The target was a STAS/SEC14 domain-containing protein from a Bacillota bacterium, possibly one domain of it: MEIKTLTHKGKELLYLDFSYGDMLDKKQEVLNLIEEAKSYIAKQAPNSLLTLTNVTGLRFSMELVNTIKDFSLHNQPYVKAAAIVGIAGIQKVAYDAVIKLTKRNIPLFPSVEEAMDWLVEQ

The starting binder was a nanobody: QVQLVESGGGLVQAGGSLRLSCAASGFTSSDYILHWYRQAPGKEREWVAAIMDDDGDTHYADSVKGRFTISRDNAKNTVYLQMNSLKPEDTAVYYCNVLHLDPDEDIGEYWGQGTQVTVSS

This is the structural model for those sequences.
Amino acid sequence: MEIKTLTHKGKELLYLDFSYGDMLDKKQEVLNLIEEAKSYIAKQAPNSLLTLTNVTGLRFSMELVNTIKDFSLHNQPYVKAAAIVGIAGIQKVAYDAVIKLTKRNIPLFPSVEEAMDWLVEQ
Amino acid sequence: QVQLVESGGGLVQAGGSLRLSCAASGFTSSDYILHWYRQAPGKEREWVAAIMDDDGDTHYADSVKGRFTISRDNAKNTVYLQMNSLKPEDTAVYYCNVLHLDPDEDIGEYWGQGTQVTVSS
């Protein structure tokens, strides 16, 4: 799990990699990455970021749903476009709840490549 | 005072069926998502199924797809879990769980007391 910048087709993307993380047995590692990402994002210009969040294989706990809602709302002023890959099972329920309450527009993609291709056109 | 009351658990032979109910009260709106979870002895609680507040959005764990169906009666604020083709591995306490969606507050999470399902071979 990490955050990093990528260059795709000449544009910079912020990659938030939660893949194969564990909200059940390693919750603090996930929370630490969320706080690291919030700190980094808060230093960026408004409406400047293209973000890609990868949650493939992330063991999910609904006890963090409000942390995820807060994260989404925190990022919103800084993000020009956001995409997510790897949503499955119970993660879809959390995603739908957060989108309904925040009214964010964060489309889901079946792969990182498709998400990156979409993000660079925004 | 949100209250969740599960019913319909019991003893059933493998291959049989049961229908669980969860009656929800104390909400002032229909902005909530209902889940079923289960916990077998000595195991972590696992998510089974969810139904969204709007029509048609249902989700299932891989272990129950094709055997279990979640449904909702909005007039009665009641969620059902139809469990068919039951296996001994389905033996667990089944819990109703509600996410209450409020734009002005944190998402609220509420649990029922659980209902025992026992599947014998």
């Amino acid at each position: 799990m990490e955050i990093k910048t990528l260059t795709h087709k000449g544009k910079e993307l912020l990659y938030l990699d939660f893949s194969y993380g564990d909200m059940l047995d390693k919750k603090q590692e996930v929370l630490n990455l969320i706080e690291e990402a919030k700190s980094y994002i808060a230093k960026q210009a408004p409406n400047s970021l293209l973000t890609l969040t990868n949650v493939t294989g992330l063991r999910f706990s609904m006890e963090l749903v409000n942390t995820i809602k807060d994260f989404s709302l925190h990022n919103q002023p800084y993000v020009k476009a956001a995409a997510i890959v790897g949503i499955a099972g119970i993660q879809k329920v959390a995603y739908d709840a957060v989108i309904k309450l925040t009214k964010r527009n964060i489309p889901l993609f079946p792969s990182v490549e498709e998400a990156m291709d979409w993000l660079v056109e925004q | 005072q949100v209250q969740l009351v599960e019913s319909g658990g019991g003893l059933v032979q493998a291959g049989g069926s049961l229908r669980l109910s969860c009656a929800a009260s104390g909400f002032t709106s229909s902005d909530y998502i209902l889940h079923w979870y289960r916990q077998a002895p000595g195991k972590e609680r696992e998510w089974v199924a969810a139904i969204m507040d709007d029509d048609g959005d249902t989700h299932y764990a891989d272990s129950v797809k094709g055997r279990f169906t979640i449904s909702r009666d909005n007039a009665k604020n009641t969620v059902y879990l139809q469990m068919n083709s039951l296996k001994p591995e389905d033996t667990a306490v089944y819990y109703c769980n509600v996410l209450h969606l409020d734009p002005d507050e944190d998402i609220g999470e509420y649990w029922g007391q659980g209902t025992q399902v026992t599947v014998s071979s």

Residues are numbered sequentially along each chain. All structures and binding effects described here were computed, not measured.

The target site comprised helical residues from Val65 to Asp70 and from Ile90 to Leu101, with loop residues including Met62 and Gly89. The binder's CDR3 lay across target Met62, Val65, Asn66, Lys69 and Leu101, while its CDR1, CDR2 and framework covered the stretch around Val93. Binder Asp31 and Asp53 formed salt bridges with target Lys100. Each candidate was derived from the best design so far, called the parent sequence.

## Candidate 1

M52H/D53P/P103R sent predicted affinity sharply down, and no reliable complex emerged. In the parent's CDR2, Met52 had rested against target Val93 and Asp96, and Asp53 had paired with target Lys100. Proline cannot form that salt bridge, and Arg103 added positive charge where CDR3 had met target Leu101. Any of the substitutions could have been responsible.

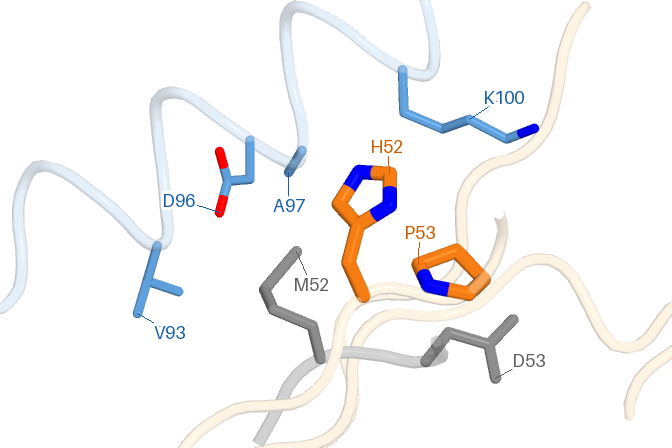
M52H and D53P near target Val93, Asp96 and Lys100, with old side chains gray, new ones orange and target residues blue. Here and below, any dashes link polar atoms that lie close in one sampled model; some don't hold up in repeat predictions, and the text doesn't count them.

## Candidate 2

Versus the parent sequence, I33L/D57Y/L99I/E109N was predicted to be the weaker binder. In CDR1, Leu33 kept isoleucine's contact with target Val93 but lost Ala97. Binder Ile99 still met target Met62, Tyr57 found no steady partner, and Asn109 only grazed the surface. Contacts were also gained elsewhere, including a hydrogen bond from binder His59 to target Asp96, so the decline had no clear explanation.

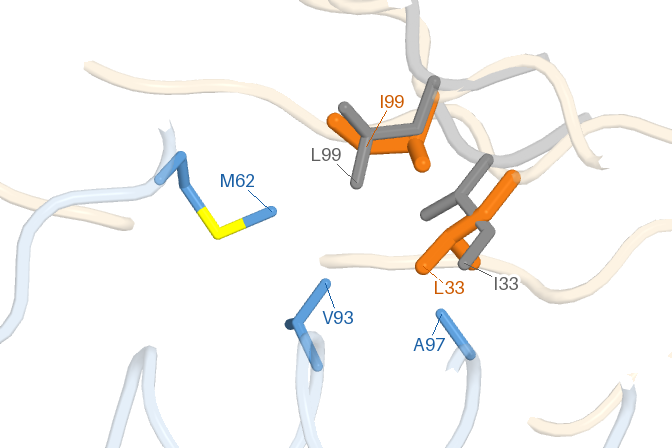
I33L and L99I beside target Met62, Val93 and Ala97.

## Candidate 3

L99Y/P103E amounted to a large predicted setback, with no dependable binding geometry. These CDR3 positions had made nonpolar contacts with target Met62 and Leu101, respectively. Tyrosine may have been too bulky, or glutamate may have cost the loop the rigidity that proline provides.

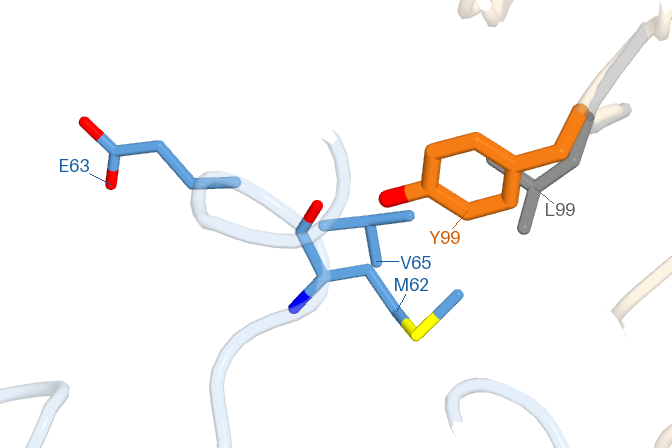
L99Y beside target Met62, Glu63 and Val65.

## Candidate 4

Y32F/H35I/M52I/D57N was predicted to enhance affinity and became the parent sequence. In CDR1, His35 had touched only target Val93, whereas Ile35 also reached Met62 and Ile90, plausibly a better match for this hydrophobic patch. Binder Ile52 preserved methionine's contacts, Phe32 had no steady partner, and Asn57 removed a negative charge near target Asp96. The individual contributions could not be separated.

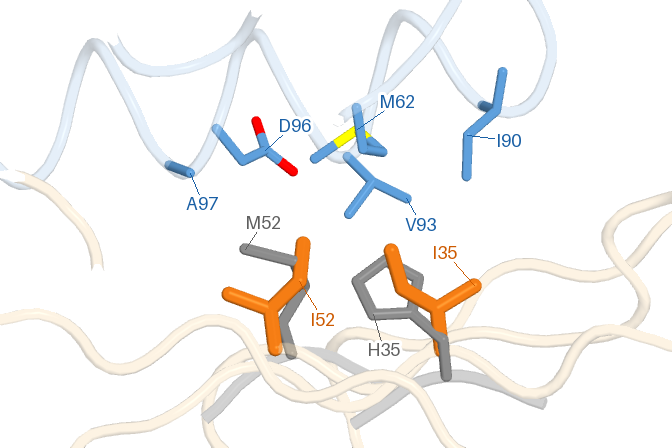
H35I and M52I with target Met62, Ile90, Val93 and Asp96.

## Candidate 5

After F32Y/I35H/N57D/I107F, the nanobody was predicted to bind more loosely. Restored His35 lost target Ile90, and restored Asp57 sat near the like-charged target Asp96. In CDR3, Phe107 kept the backbone hydrogen bond to target Asn66 but lost isoleucine's contacts with Lys69 and Leu101. Both poorer packing and repulsion may have contributed.

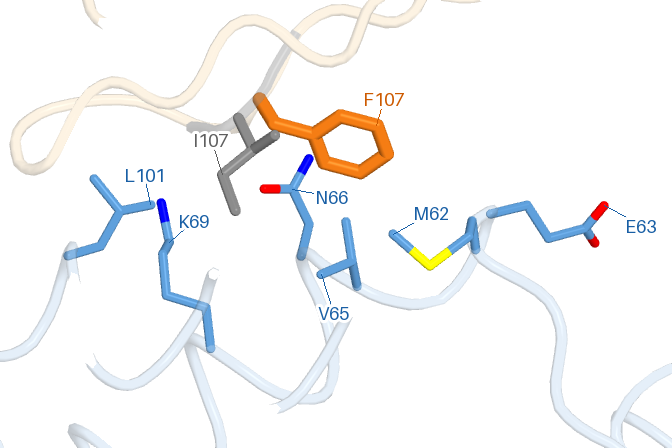
I107F among target Val65, Asn66, Lys69 and Leu101.

## Candidate 6

Following I33R/L99F/L101F/I107T, the binder was expected to hold the target far more weakly, and it could not be placed reliably. All four original side chains were aliphatic, and together they had covered target Met62, Val65, Ala97 and Leu101. Charge, aromatic bulk and a small polar group may each have fitted that surface poorly.

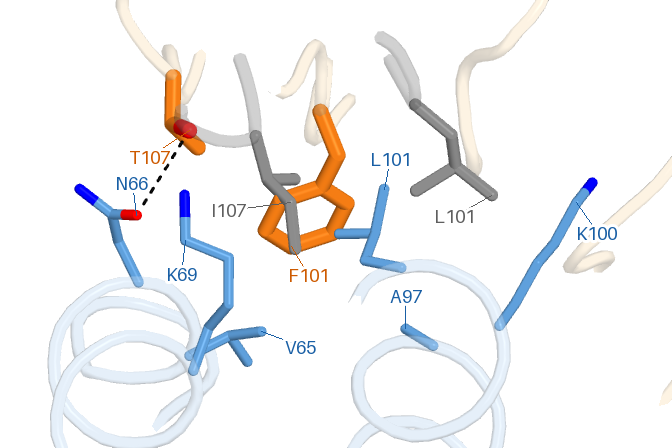
L101F and I107T near target Val65, Lys69, Lys100 and Leu101.

## Candidate 7

I33Q/D106E lowered predicted affinity. Binder Gln33 still touched target Ala97, but brought a polar amide to a nonpolar contact. In CDR3, Glu106 retained the contact with target Asn66, while its longer side chain placed a carboxylate near target Asp70, suggesting repulsion.

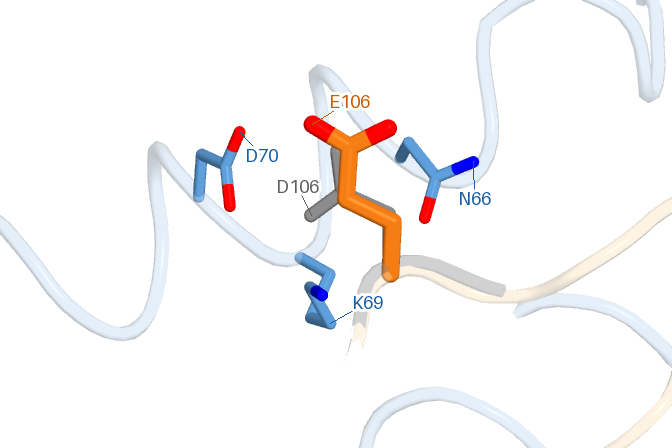
D106E beside target Asn66, Lys69 and Asp70.

## Candidate 8

Relative to its parent, I35H/P103E was modelled as a much weaker binder, with no credible docked structure. The substitutions removed isoleucine from target Met62, Ile90 and Val93, and proline from a light contact with target Leu101. Because earlier designs had docked with His35, suspicion fell more on Glu103.

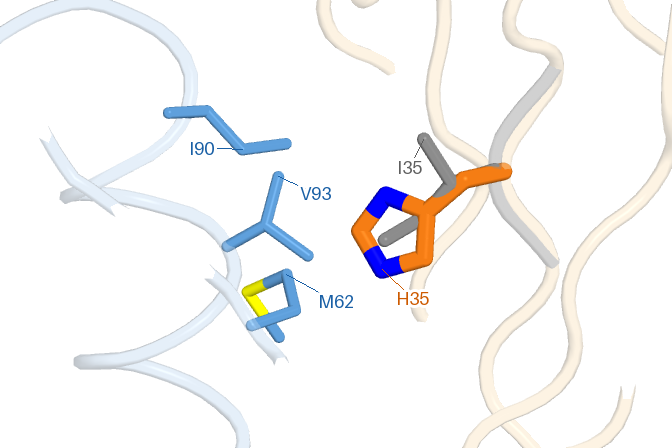
I35H, laid onto the parent's pose, with target Met62, Ile90 and Val93.

## Candidate 9

For A50V/L101E, the prediction was a major setback, and the binding mode was unresolved. In CDR2, Ala50 had fitted against target Val93, where valine may have lacked room. The binder's Leu101 had contacted the target's Lys100 and Leu101. Glutamate might in principle pair with the lysine, but it sacrificed a hydrophobic partner for the leucine.

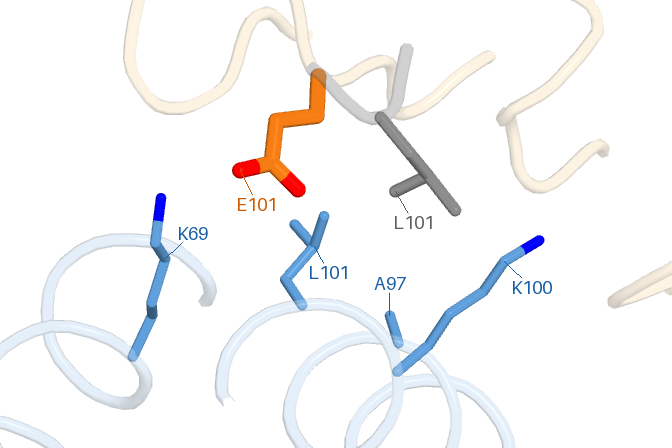
L101E, superimposed on the parent's pose, near target Lys100 and Leu101.

## Candidate 10

D31K/A50R/I52V/I107S was classed as strongly affinity-lowering in the predictions, which yielded no trustworthy complex. Binder Lys31 replaced the salt-bridge partner of target Lys100 with a like charge, and Arg50 put a long charged chain where alanine had met target Val93. Binder Val52 and Ser107 also offered less nonpolar surface than the isoleucines they replaced.

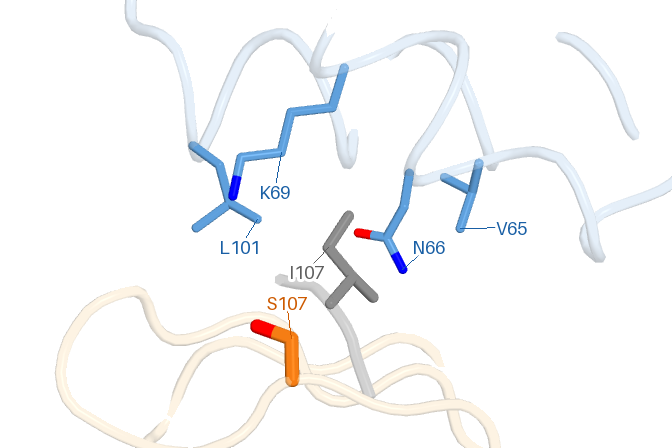
I107S, laid onto the parent's pose, with target Val65, Asn66, Lys69 and Leu101.

## Candidate 11

After I33V/L99R, the nanobody was predicted to bind more tightly, and this became the parent sequence. Binder Leu99 had simply leaned on target Met62. Arg99 kept that contact, reached Val65 and hydrogen-bonded to the Met62 backbone, as arginine's long hydrocarbon stem and polar tip allow. Binder Val33 only brushed target Val93 and Ala97, and Ile35 lost target Ile90. The new hydrogen bond was a plausible, though unisolated, source of the gain.

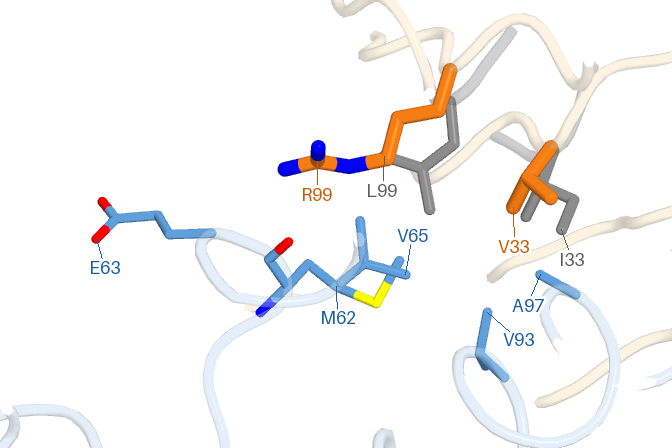
L99R and I33V with target Met62, Val65, Val93 and Ala97.

## Candidate 12

Following A50P/I52M/D106Y, modelled binding was far weaker, with no well-defined orientation. Binder positions 50 and 52 had adjoined target Val93, and Asp106 had touched target Asn66. Met52 had been tolerated in the starting design, so backbone distortion by Pro50 or the bulk of Tyr106 seemed likelier causes.

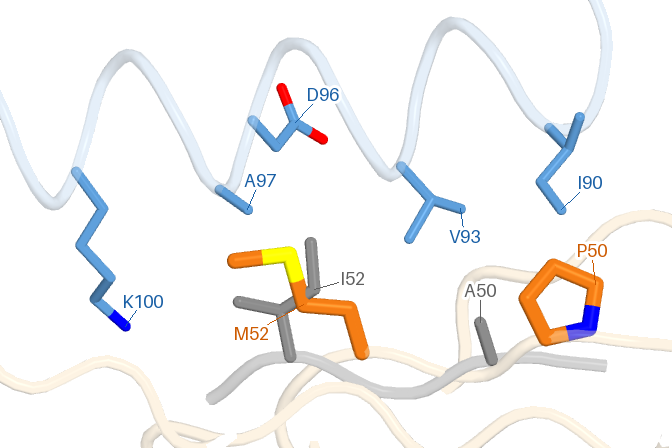
I52M and A50P near target Ile90, Val93 and Asp96.

## Candidate 13

With V33T/I52V/N57S/R99E, predicted affinity fell steeply and the complex became uncertain. Binder Glu99 could not donate arginine's hydrogen bond to the target Met62 backbone, and it brought negative charge toward target Glu63. The other substitutions trimmed side chains or added polarity along target Val93, Asp96 and Ala97.

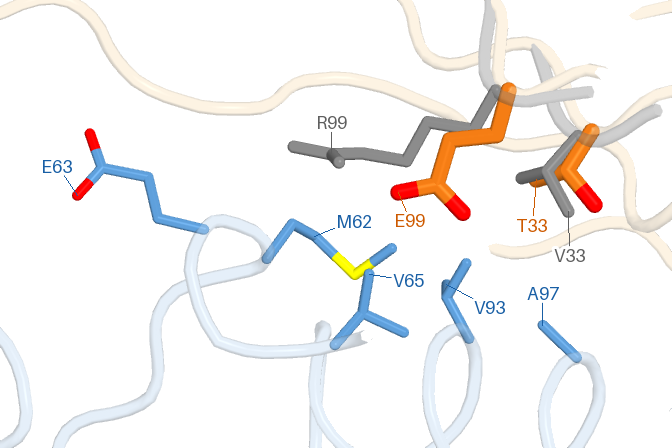
R99E and V33T, superimposed on the parent's pose, with target Met62, Glu63, Val93 and Ala97.

## Candidate 14

Compared with the parent sequence, I35H/I52M/R99L/P103E was expected to be a far weaker binder, and it lacked a convincing bound arrangement. The first three substitutions restored starting residues facing target Met62 and Val93, giving up arginine's hydrogen bond. Those residues had docked together before, which again pointed toward the replacement of binder Pro103, although it was never tested alone.

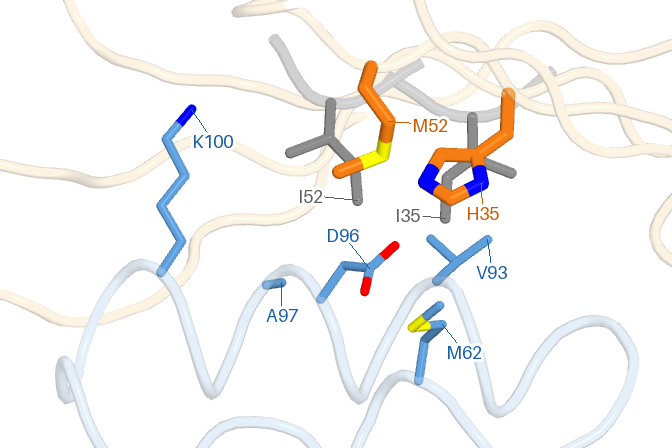
I52M and I35H beside target Met62, Val93 and Asp96.

## Candidate 15

D31W/G56S/I107L was a predicted improvement and became the parent sequence. In CDR1, Trp31 exchanged the salt bridge with target Lys100 for contacts with Ala97 and Leu101. Burying nonpolar surface may have been worth more than the ion pair. Binder Leu107 lost contact with target Lys69 but retained Val65, Leu101 and the backbone hydrogen bond to Asn66. Binder Ser56 had no steady partner.

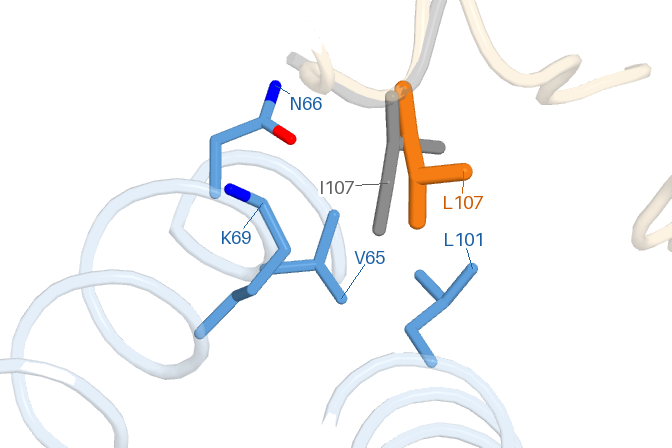
I107L with target Val65, Asn66, Lys69 and Leu101.

## Candidate 16

V33I/H59V/R99L/L107F was computed to lower affinity greatly. Binder Ile33 sat more firmly against target Val93 and Ala97, and Val59 reached Ile90. However, the other side of the exchange was polar: Val59 lost the hydrogen bond to target Asp96, Leu99 that to Met62, and Phe107 that to Asn66. Binder Trp47 and Ala50 also lost target Val93, and Trp31 lost target Leu101. The added hydrophobicity apparently could not compensate.

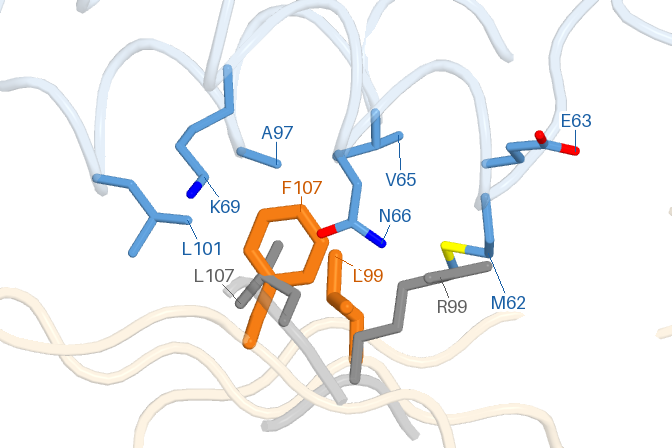
L107F and R99L near target Met62, Val65, Asn66 and Leu101.

## The final design

Candidate 15 was the best overall, with a confidently modelled interface and far better predicted binding than the start. It carried D31W/Y32F/I33V/H35I/M52I/G56S/D57N/L99R/I107L.

Final sequence: QVQLVESGGGLVQAGGSLRLSCAASGFTSSWFVLIWYRQAPGKEREWVAAIIDDDSNTHYADSVKGRFTISRDNAKNTVYLQMNSLKPEDTAVYYCNVRHLDPDEDLGEYWGQGTQVTVSS

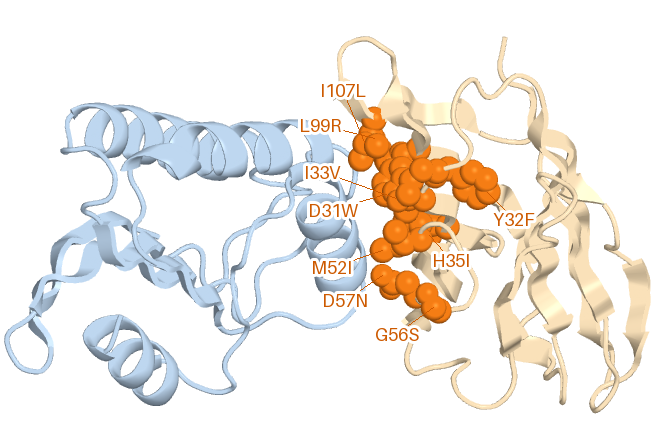
The final complex, with the target pale blue, the binder pale orange and side chains differing from the start as orange spheres.

The predictions favored hydrophobic coverage secured by hydrogen bonds. Binder Ile35, Trp47, a small Ala50 and Ile52 surrounded target Val93. Binder Trp31, Leu101 and an aliphatic residue at 107 covered target Leu101, with Trp31 also reaching Ala97 and Leu107 reaching Val65. Binder Arg99 bonded to the target Met62 backbone, His59 to target Asp96, and the backbone at 105 and 107 to target Lys69 and Asn66. Neutral Asn57 suited target Asp96, while Asp106 paired with target Lys69 despite lying near Asp70.

The predictions disfavored candidates that replaced binder Ala50 or Pro103, placed aromatic rings at 99 or 107, put polar side chains at 33, 101 or 107, or moved acidic groups toward target Asp70 or Asp96. Since every candidate combined substitutions, these preferences remained inferences about individual positions.